# Substitutions in a minibinder against a DUF4440 domain-containing protein

Our target was a DUF4440 domain-containing protein, with this sequence: MNRKIWILILIINSTFGFTQTENKNLNSQLEEMKNFFLTGDFENYANYTYPKIIEMMGGKSNMIKVTKQGMTKMKNNGFTFTDLNFKNPSEFLKKENELQCTLTQIIVMETPRGKIESEYTLIGISSDEGQNWTFIDTSGKDKETMLKHFPNLHNEIIIKPKKQKLIE

The binder started as: MTYEEKGLKMFKEMMAELVKEFKEATGLTDEELDEALQFLLGKLVGALAPAIVYNEEEEERRGRR

Predicted starting complex, target first:
């Protein structure tokens, strides 16, 4: 390949790579978070938990311990997460040192009464220009409640009501 | 008791057991745990409804008749 062609390819990739890297990082990290959650790797799952939530637990060790114990108890009672899906990522909102977005998260859980599909807003936050993302589940809470607990959220953020249905 | 009422009762009992275990393990207060668990276990909180948490096999295993 001609040396000039290599230079042009690198320059083009760098320009689109920044934009593509930001989108690729969000999508890749959503998939990693999903895989860690579904396989029970809660040590690595914690890397995608918004830091204030870890602080509320008194630290990462407590967070991991509680998550493992809670998921084990639910599994023993017949509640197993089988899938997570994400769609409709929002535009990025900037507030202070954060990029913020929302996604529609769709959760599938097996229960003793059948499969349940739950849909609610997931909030993504990056403090490093879209390189690394952490997440906040809204879990059916409204915007007023979320802003009370996370006052750093942008006023333009859109939180949709939870939808839930039995599917099997 | 209706199926929904049984499910709500079972859910409350499971959460109370988890809170007790987590207090002993973490040293956090009831208020601190309640707030933190809503977000830490947000996928579980978001996916559960009281009517769907009822587990007839677990109720029978616990001897609740």
């Amino acid at each position: 390949m001609n040396r000039k062609i290599w230079i042009l390819i690198l320059i083009i990739n760098s320009t689109f790579g920044f934009t593509q890297t930001e989108n690729k990082n969000l999508n890749s990290q959503l998939e990693e978070m999903k895989n860690f959650f579904l396989t029970g790797d809660f040590e690595n799952y914690a890397n995608y938990t918004y830091p204030k939530i870890i602080e509320m637990m008194g630290g990462k060790s407590n967070m991991i311990k509680v998550t493992k114990q809670g998921m084990t108890k639910m599994k023993n009672n017949g509640f197993t997460f089988t899938d997570l899906n994400f769609k409709n990522p929002s535009e990025f909102l900037k507030k202070e040192n954060e990029l913020q977005c929302t996604l529609t998260q769709i959760i599938v859980m097996e229960t003793p009464r059948g499969k349940i599909e739950s849909e609610y807003t997931l909030i993504g936050i990056s403090s490093d220009e879209g390189q690394n993302w952490t997440f906040i589940d809204t879990s059916g809470k409204d915007k007023e409640t979320m802003l009370k607990h996370f006052p750093n959220l942008h006023n333009e953020i859109i939180i949709k009501p939870k939808k839930q249905k039995l599917i099997e | 008791m209706t199926y929904e009422e049984k499910g709500l009762k079972m859910f409350k009992e499971m959460m109370a057991e988890l809170v007790k275990e987590f207090k002993e393990a973490t040293g956090l207060t009831d208020e601190e745990l309640d707030e933190a668990l809503q977000f830490l276990l947000g996928k579980l909180v978001g996916a559960l409804a009281p009517a769907i948490v009822y587990n007839e096999e677990e109720e029978e295993r616990r001897g609740r008749r």

Every structure and outcome here was computed by prediction, and none was measured in an experiment.

## Round 1: Leu28→Trp and Gly46→Ala

We begin with Leu28→Trp and Gly46→Ala, which together were predicted to impair binding severely. The binder's Leu28 had rested on target Met57 from a loop, while in helix 3 the backbone of Gly46 had hydrogen-bonded to target Lys162. Afterwards, the binder could not be placed reliably. Both substitutions added bulk, so crowding was plausible, but we cannot say at which position.

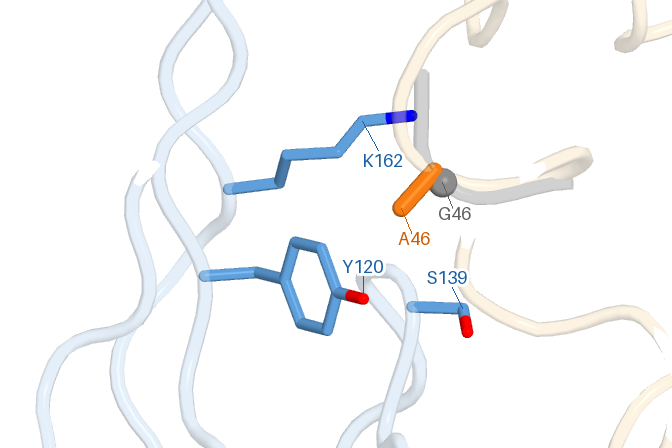
Gly46→Ala near target Tyr120, Ser139 and Lys162, with the old residue gray, the new side chain orange and target residues blue. Here and below, any dashes link polar atoms that lie close in one sampled model; the discussion ignores those that don't recur across predictions.

## Round 2: Glu35→Leu and Ala47→Leu

With Glu35→Leu and Ala47→Leu, predicted binding was greatly reduced. On helix 3, Glu35 had hydrogen-bonded to target His149, and Ala47 had fitted against target Phe81 and Met109. No dependable complex emerged for the variant. Leucine could not make the glutamate's hydrogen bond and may have been too large for the alanine's place; either could have mattered.

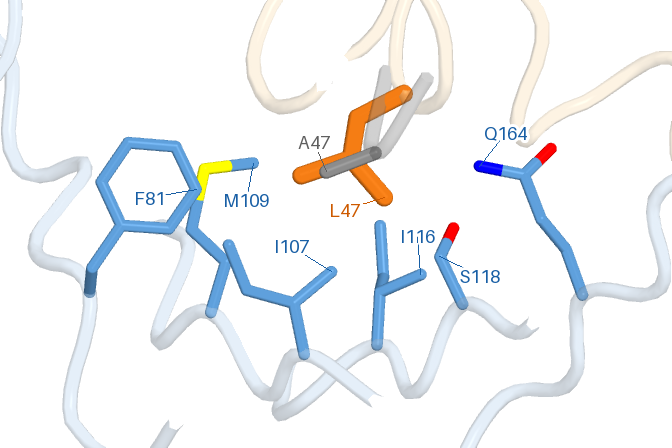
Ala47→Leu among target residues including Phe81, Met109 and Gln164.

## Round 3: Glu59→Asp

Glu59→Asp left predicted binding essentially unchanged. Out here, late in helix 3, neither acid kept a lasting contact with the target, which probably explained the indifference. The starting sequence remained the best design so far.

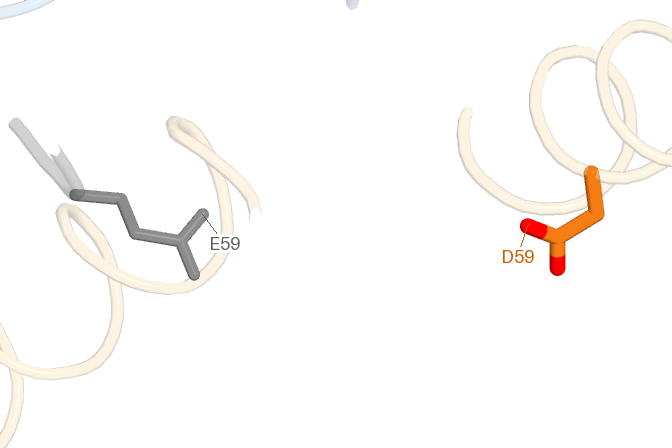
Glu59→Asp, with the old binder overlaid on the new pose and no target residue near enough to draw.

## Round 4: Pro50→Ser and Asn55→Phe

Next came Pro50→Ser and Asn55→Phe, which were predicted to improve binding and were carried forward. Pro50 had made no consistent contact, whereas serine hydrogen-bonded to target Ser118 and Lys162 and lay against Gln164. Removing proline may also have steadied helix 3. Binder position 55 traded target Pro112 for Arg113.

Notice that the whole binder shifted, too. Helix 1 gained contacts with target Gly70 and Gly140, and helix 2 let go of target Lys73. We therefore have several possible explanations, and cannot credit either substitution alone.

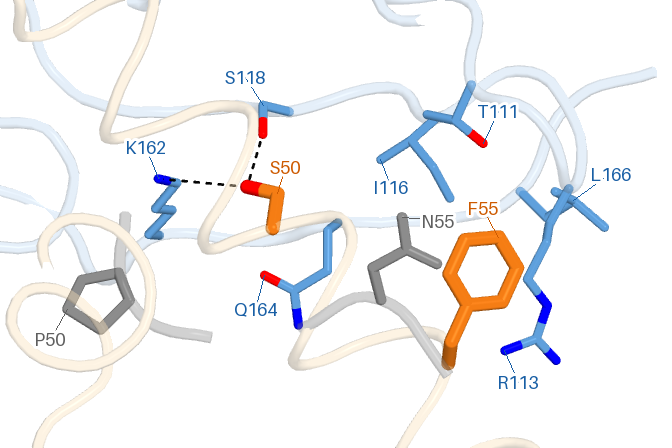
Pro50→Ser and Asn55→Phe near target Arg113, Ser118, Lys162 and Gln164, with the old binder overlaid on the new pose.

## Round 5: Leu40→Gly

Leu40→Gly was predicted to improve binding greatly, and it joined the best design so far. From helix 3, the leucine had pressed against target Ile53, Met57, Met63 and Val66. Glycine only grazed that patch.

Why would giving up hydrophobic contact help? One reading is that leucine was too bulky here, and that removing it let the helix settle more comfortably against the target.

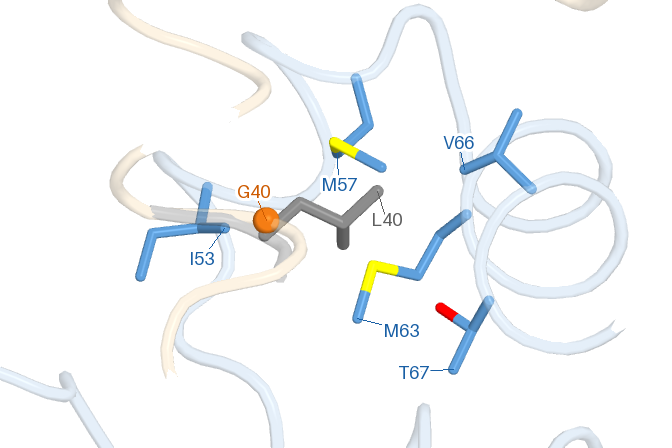
Leu40→Gly facing target Ile53, Met57, Met63, Val66 and Thr67.

## Round 6: Leu28→Glu

Predicted binding was reduced by Leu28→Glu. Both versions of this loop residue merely brushed target Met56. Elsewhere, binder Ala36 lost target Met57, while binder Tyr3 gained a hydrogen bond to the backbone of target Arg113. A charge may have been unwelcome beside the methionines, although the local contacts offered little explanation.

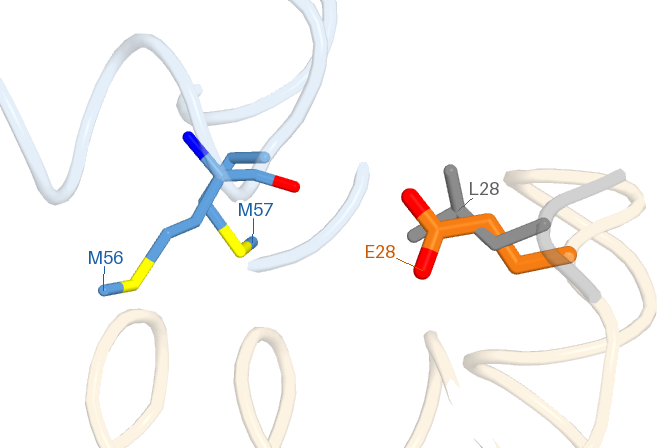
Leu28→Glu beside target Met56 and Met57.

## Round 7: Phe11→Leu

Phe11→Leu improved predicted binding and was kept. In helix 1, the aromatic ring had touched target Phe79 and Thr111; the smaller leucine met target Met74 instead. Binder Glu4 also gained contact with target Gly140, and binder Ser50 added a hydrogen bond to target Gln164. The benefit may thus have come partly from better seating of the whole binder.

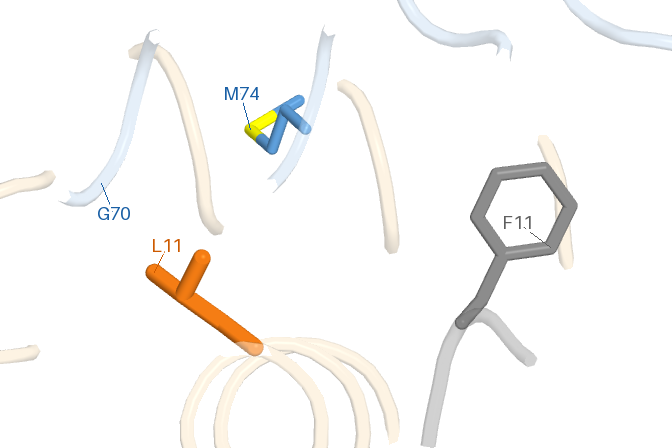
Phe11→Leu near target Gly70 and Met74, with the old binder overlaid on the new pose.

## Round 8: Glu4→Asp and Glu59→Ser

Together, Glu4→Asp and Glu59→Ser were predicted to impair binding sharply. Binder position 4 left target Gly140 for a salt bridge with Arg113, while position 59 lost its faint contact with that arginine. The hydrogen bond from binder Ser50 to target Gln164 disappeared as well. Whichever substitution was responsible, a new salt bridge did not guarantee a better design.

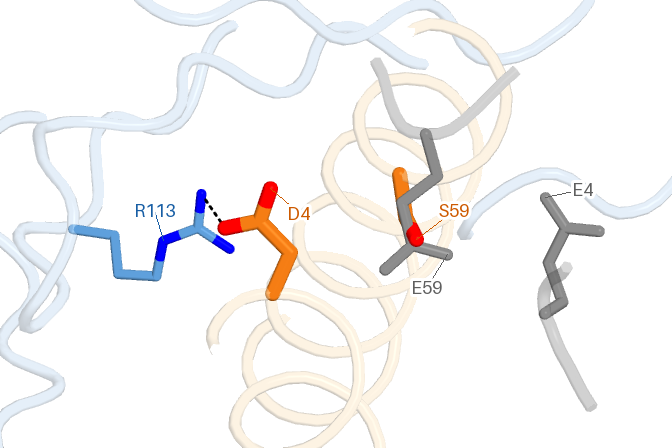
Glu4→Asp and Glu59→Ser with target Arg113, the old binder overlaid on the new pose.

## Round 9: Phe39→Asp and Leu44→Phe

Predicted binding was much reduced with Phe39→Asp and Leu44→Phe, both in helix 3. Phe39 had nestled among target Ile53, Met56, Lys141, Met146, His149 and Phe150; aspartate reached only Ile53, Met56 and Phe150. Phe44 kept the leucine's partners and added target Thr67, while helix 1 contacts rearranged. Putting a charge into a largely oily pocket looked costly, but the larger ring at position 44 may also have contributed.

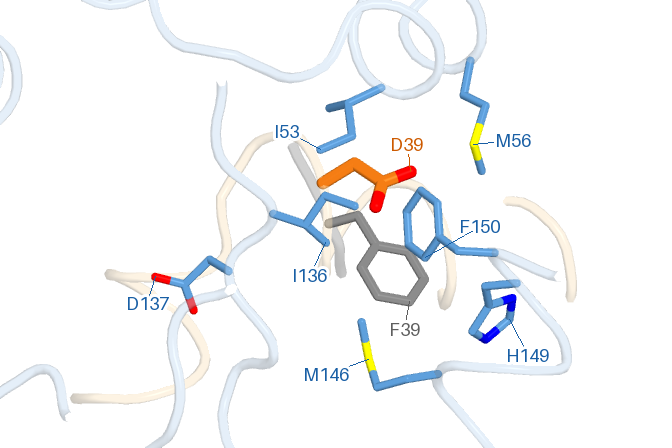
Phe39→Asp among target residues including Ile53, Met56, Met146 and Phe150.

## Round 10: Thr26→Leu and Leu48→Ile

Thr26→Leu with Leu48→Ile was predicted to impair binding heavily. In helix 2, Leu26 sat against target Met57, Asn62 and Val66, where threonine had made only glancing contacts. In helix 3, Ile48 kept target Met74 but lost Phe79, and binder Leu11 moved from Met74 to Phe79. Extra bulk at 26, or branching close to the backbone at 48, may have disturbed the fit.

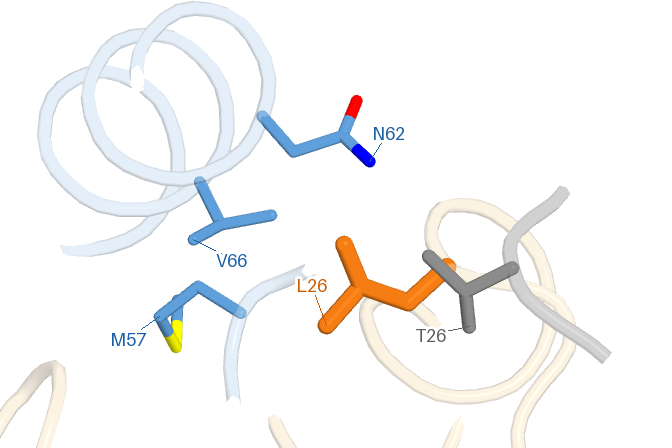
Thr26→Leu near target Met57, Asn62 and Val66, with the old binder overlaid on the new pose.

## Round 11: Val53→Glu

Val53→Glu greatly reduced predicted binding. Locally, you might have expected otherwise: this helix 3 valine had simply touched target Gln164, whereas glutamate hydrogen-bonded to it and formed a salt bridge with target Lys162. Farther away, however, binder Glu4, Leu11 and Met15 lost target Gly140, Met74 and Gly70, respectively, as other contacts formed. That rearrangement may have outweighed the local gain.

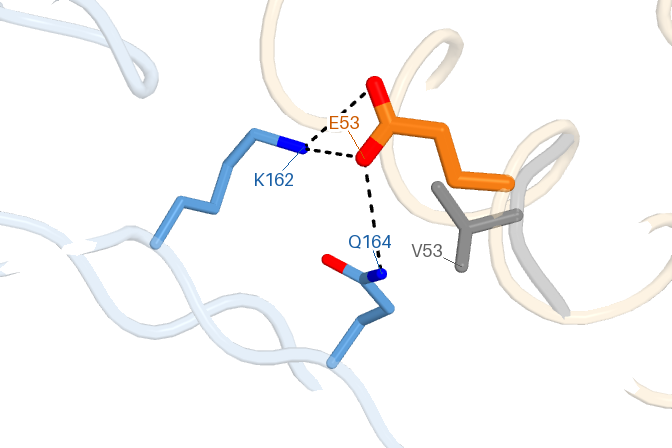
Val53→Glu beside target Lys162 and Gln164.

## Round 12: Glu58→Arg

After Glu58→Arg, predicted binding was about the same, and the substitution was not kept. The glutamate, late in helix 3, had skimmed target Arg113. Arginine hydrogen-bonded to that residue's backbone but also brought positive charges together, so the effects may have cancelled.

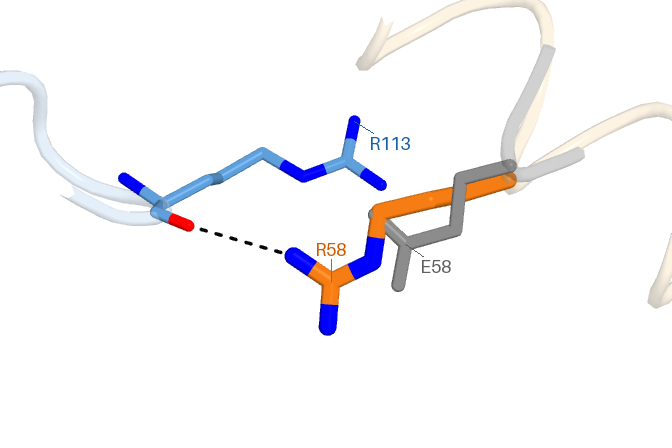
Glu58→Arg next to target Arg113.

## Round 13: Glu4→Ser and Lys43→Glu

The pairing of Glu4→Ser and Lys43→Glu was predicted to impair binding drastically. Glu4 had touched target Gly140. Lys43 had reached from helix 3 among target Met33, Phe37, Tyr45, Leu84 and Ile107, with a hydrogen bond to Gln105 and a salt bridge to Asp137. The variant had no trustworthy bound arrangement. An acid in that greasy pocket, near Asp137, was a likely cause, though it was not tested alone.

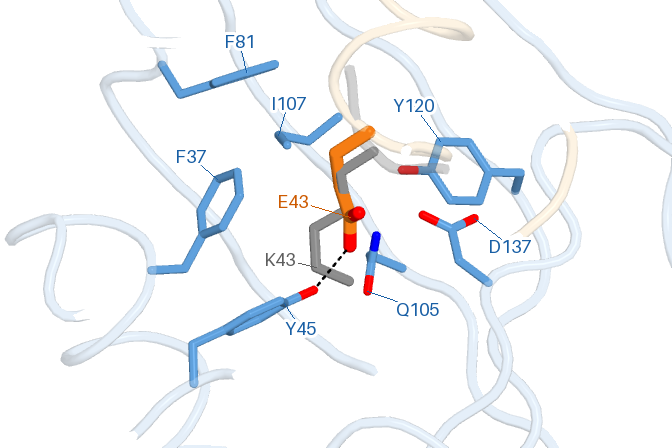
Lys43→Glu among target residues including Phe37, Tyr45, Gln105 and Asp137.

## Round 14: Ala36→Ile

Ala36→Ile brought a large reduction in predicted binding. Both residues lay against target Met56 and Met57, so the contacts alone did not explain it. Perhaps helix 3 passed too close to the target here to accommodate a branched side chain.

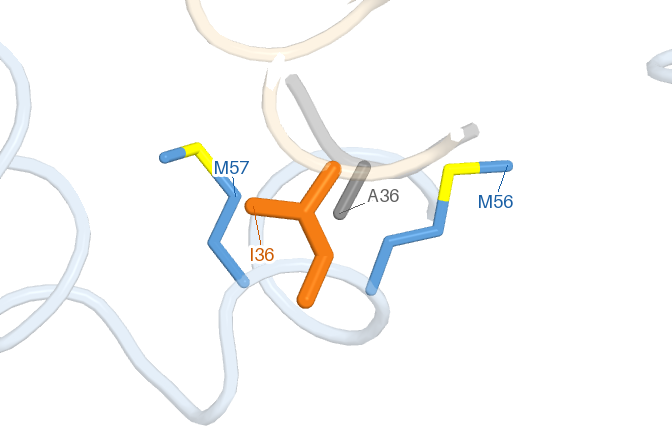
Ala36→Ile against target Met56 and Met57.

## Round 15: Leu18→Glu and Val53→Glu

Leu18→Glu and Val53→Glu were predicted to improve binding, and both entered the best design so far. In helix 2, Glu18 preserved the leucine's contact with target Gln69 and added a salt bridge to Lys73. Glu53 again engaged target Lys162 and Gln164. Binder Ser50 lost its bond to Lys162, while binder Phe55 gained target Ile116 and Leu166.

Recall that Val53→Glu alone had fared badly in this same parent. Adding Glu18 made the difference, possibly by anchoring helix 2 so that helix 1 stayed in place. We cannot tell how Glu18 would have fared without Glu53.

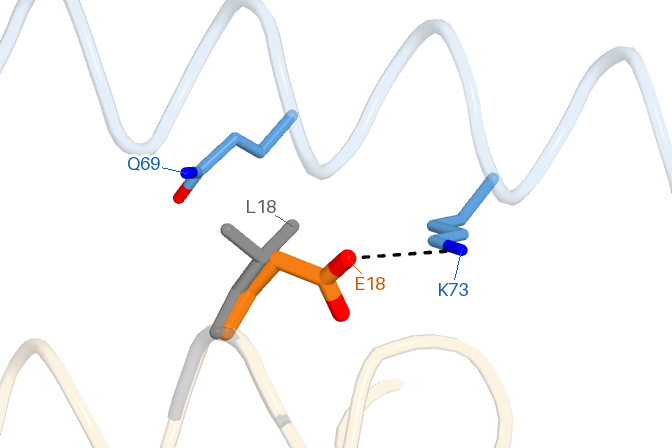
Leu18→Glu beside target Gln69 and Lys73.

## Round 16: Gln38→Glu and Lys43→Ile

Predicted binding was roughly unchanged by Gln38→Glu and Lys43→Ile, and neither was retained. Glu38 still touched target Lys141, without the glutamine's hydrogen bond. Ile43 kept target Phe37, Leu84 and Ile107 but gave up the polar links to Gln105 and Asp137. This suggested that nonpolar packing could suffice in that pocket, unless Glu38 was masking a loss.

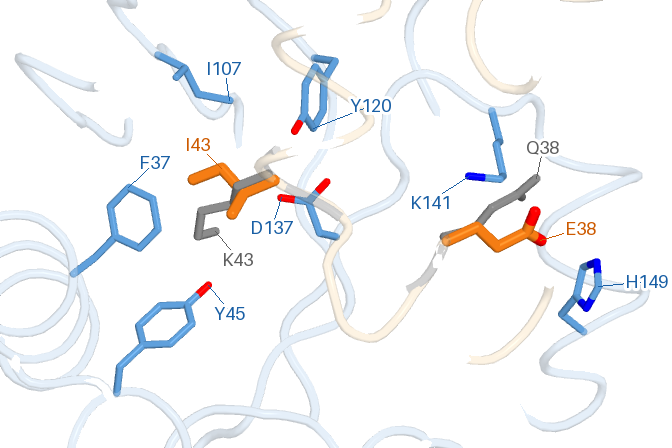
Gln38→Glu and Lys43→Ile with target residues including Phe37, Ile107, Asp137 and Lys141.

## What this target wanted from a binder

The best design overall came from round 15 and carried Phe11→Leu, Leu18→Glu, Leu40→Gly, Pro50→Ser, Val53→Glu and Asn55→Phe. Its interface was modelled with confidence, and predicted binding was greatly improved over the start.

Its sequence was: MTYEEKGLKMLKEMMAEEVKEFKEATGLTDEELDEALQFGLGKLVGALASAIEYFEEEEERRGRR

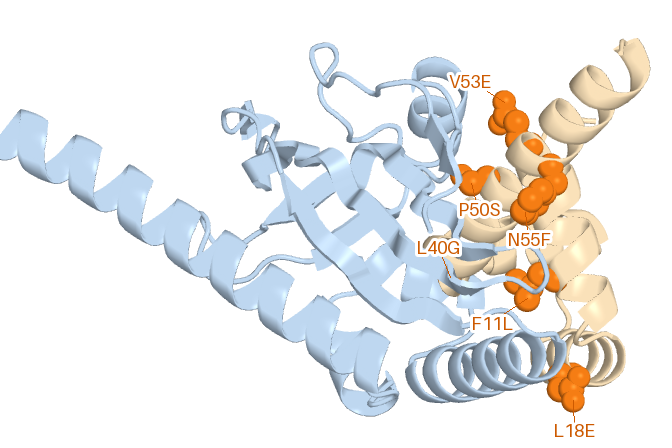
The final complex, with the target pale blue, the binder pale orange and side chains that differ from the start as orange spheres.

So what did the predictions favor? Helix 3 carried the core of the interface: Phe39 in the pocket around target Ile53 and Phe150, Leu44 and Leu48 near target Met74, and Lys43 reaching target Asp137, although isoleucine was tolerated there alongside Glu38. Between these anchors, the predictions preferred small residues, with glycine at 40, alanine at 36 and, less certainly, Gly46 and Ala47.

Around that core, they favored leucine at 11, a hydrogen-bonding Ser50 together with an aromatic Phe55, and glutamates at 18 and 53 facing target Lys73 and Lys162.

They argued against bulk at 36 or 40, glutamate at 28, and Glu53 without Glu18. Acids at 39 and 43 also looked worth avoiding, though each was tried only with another substitution. Above all, the predictions seemed to favor a well-seated central helix over any extra local contact.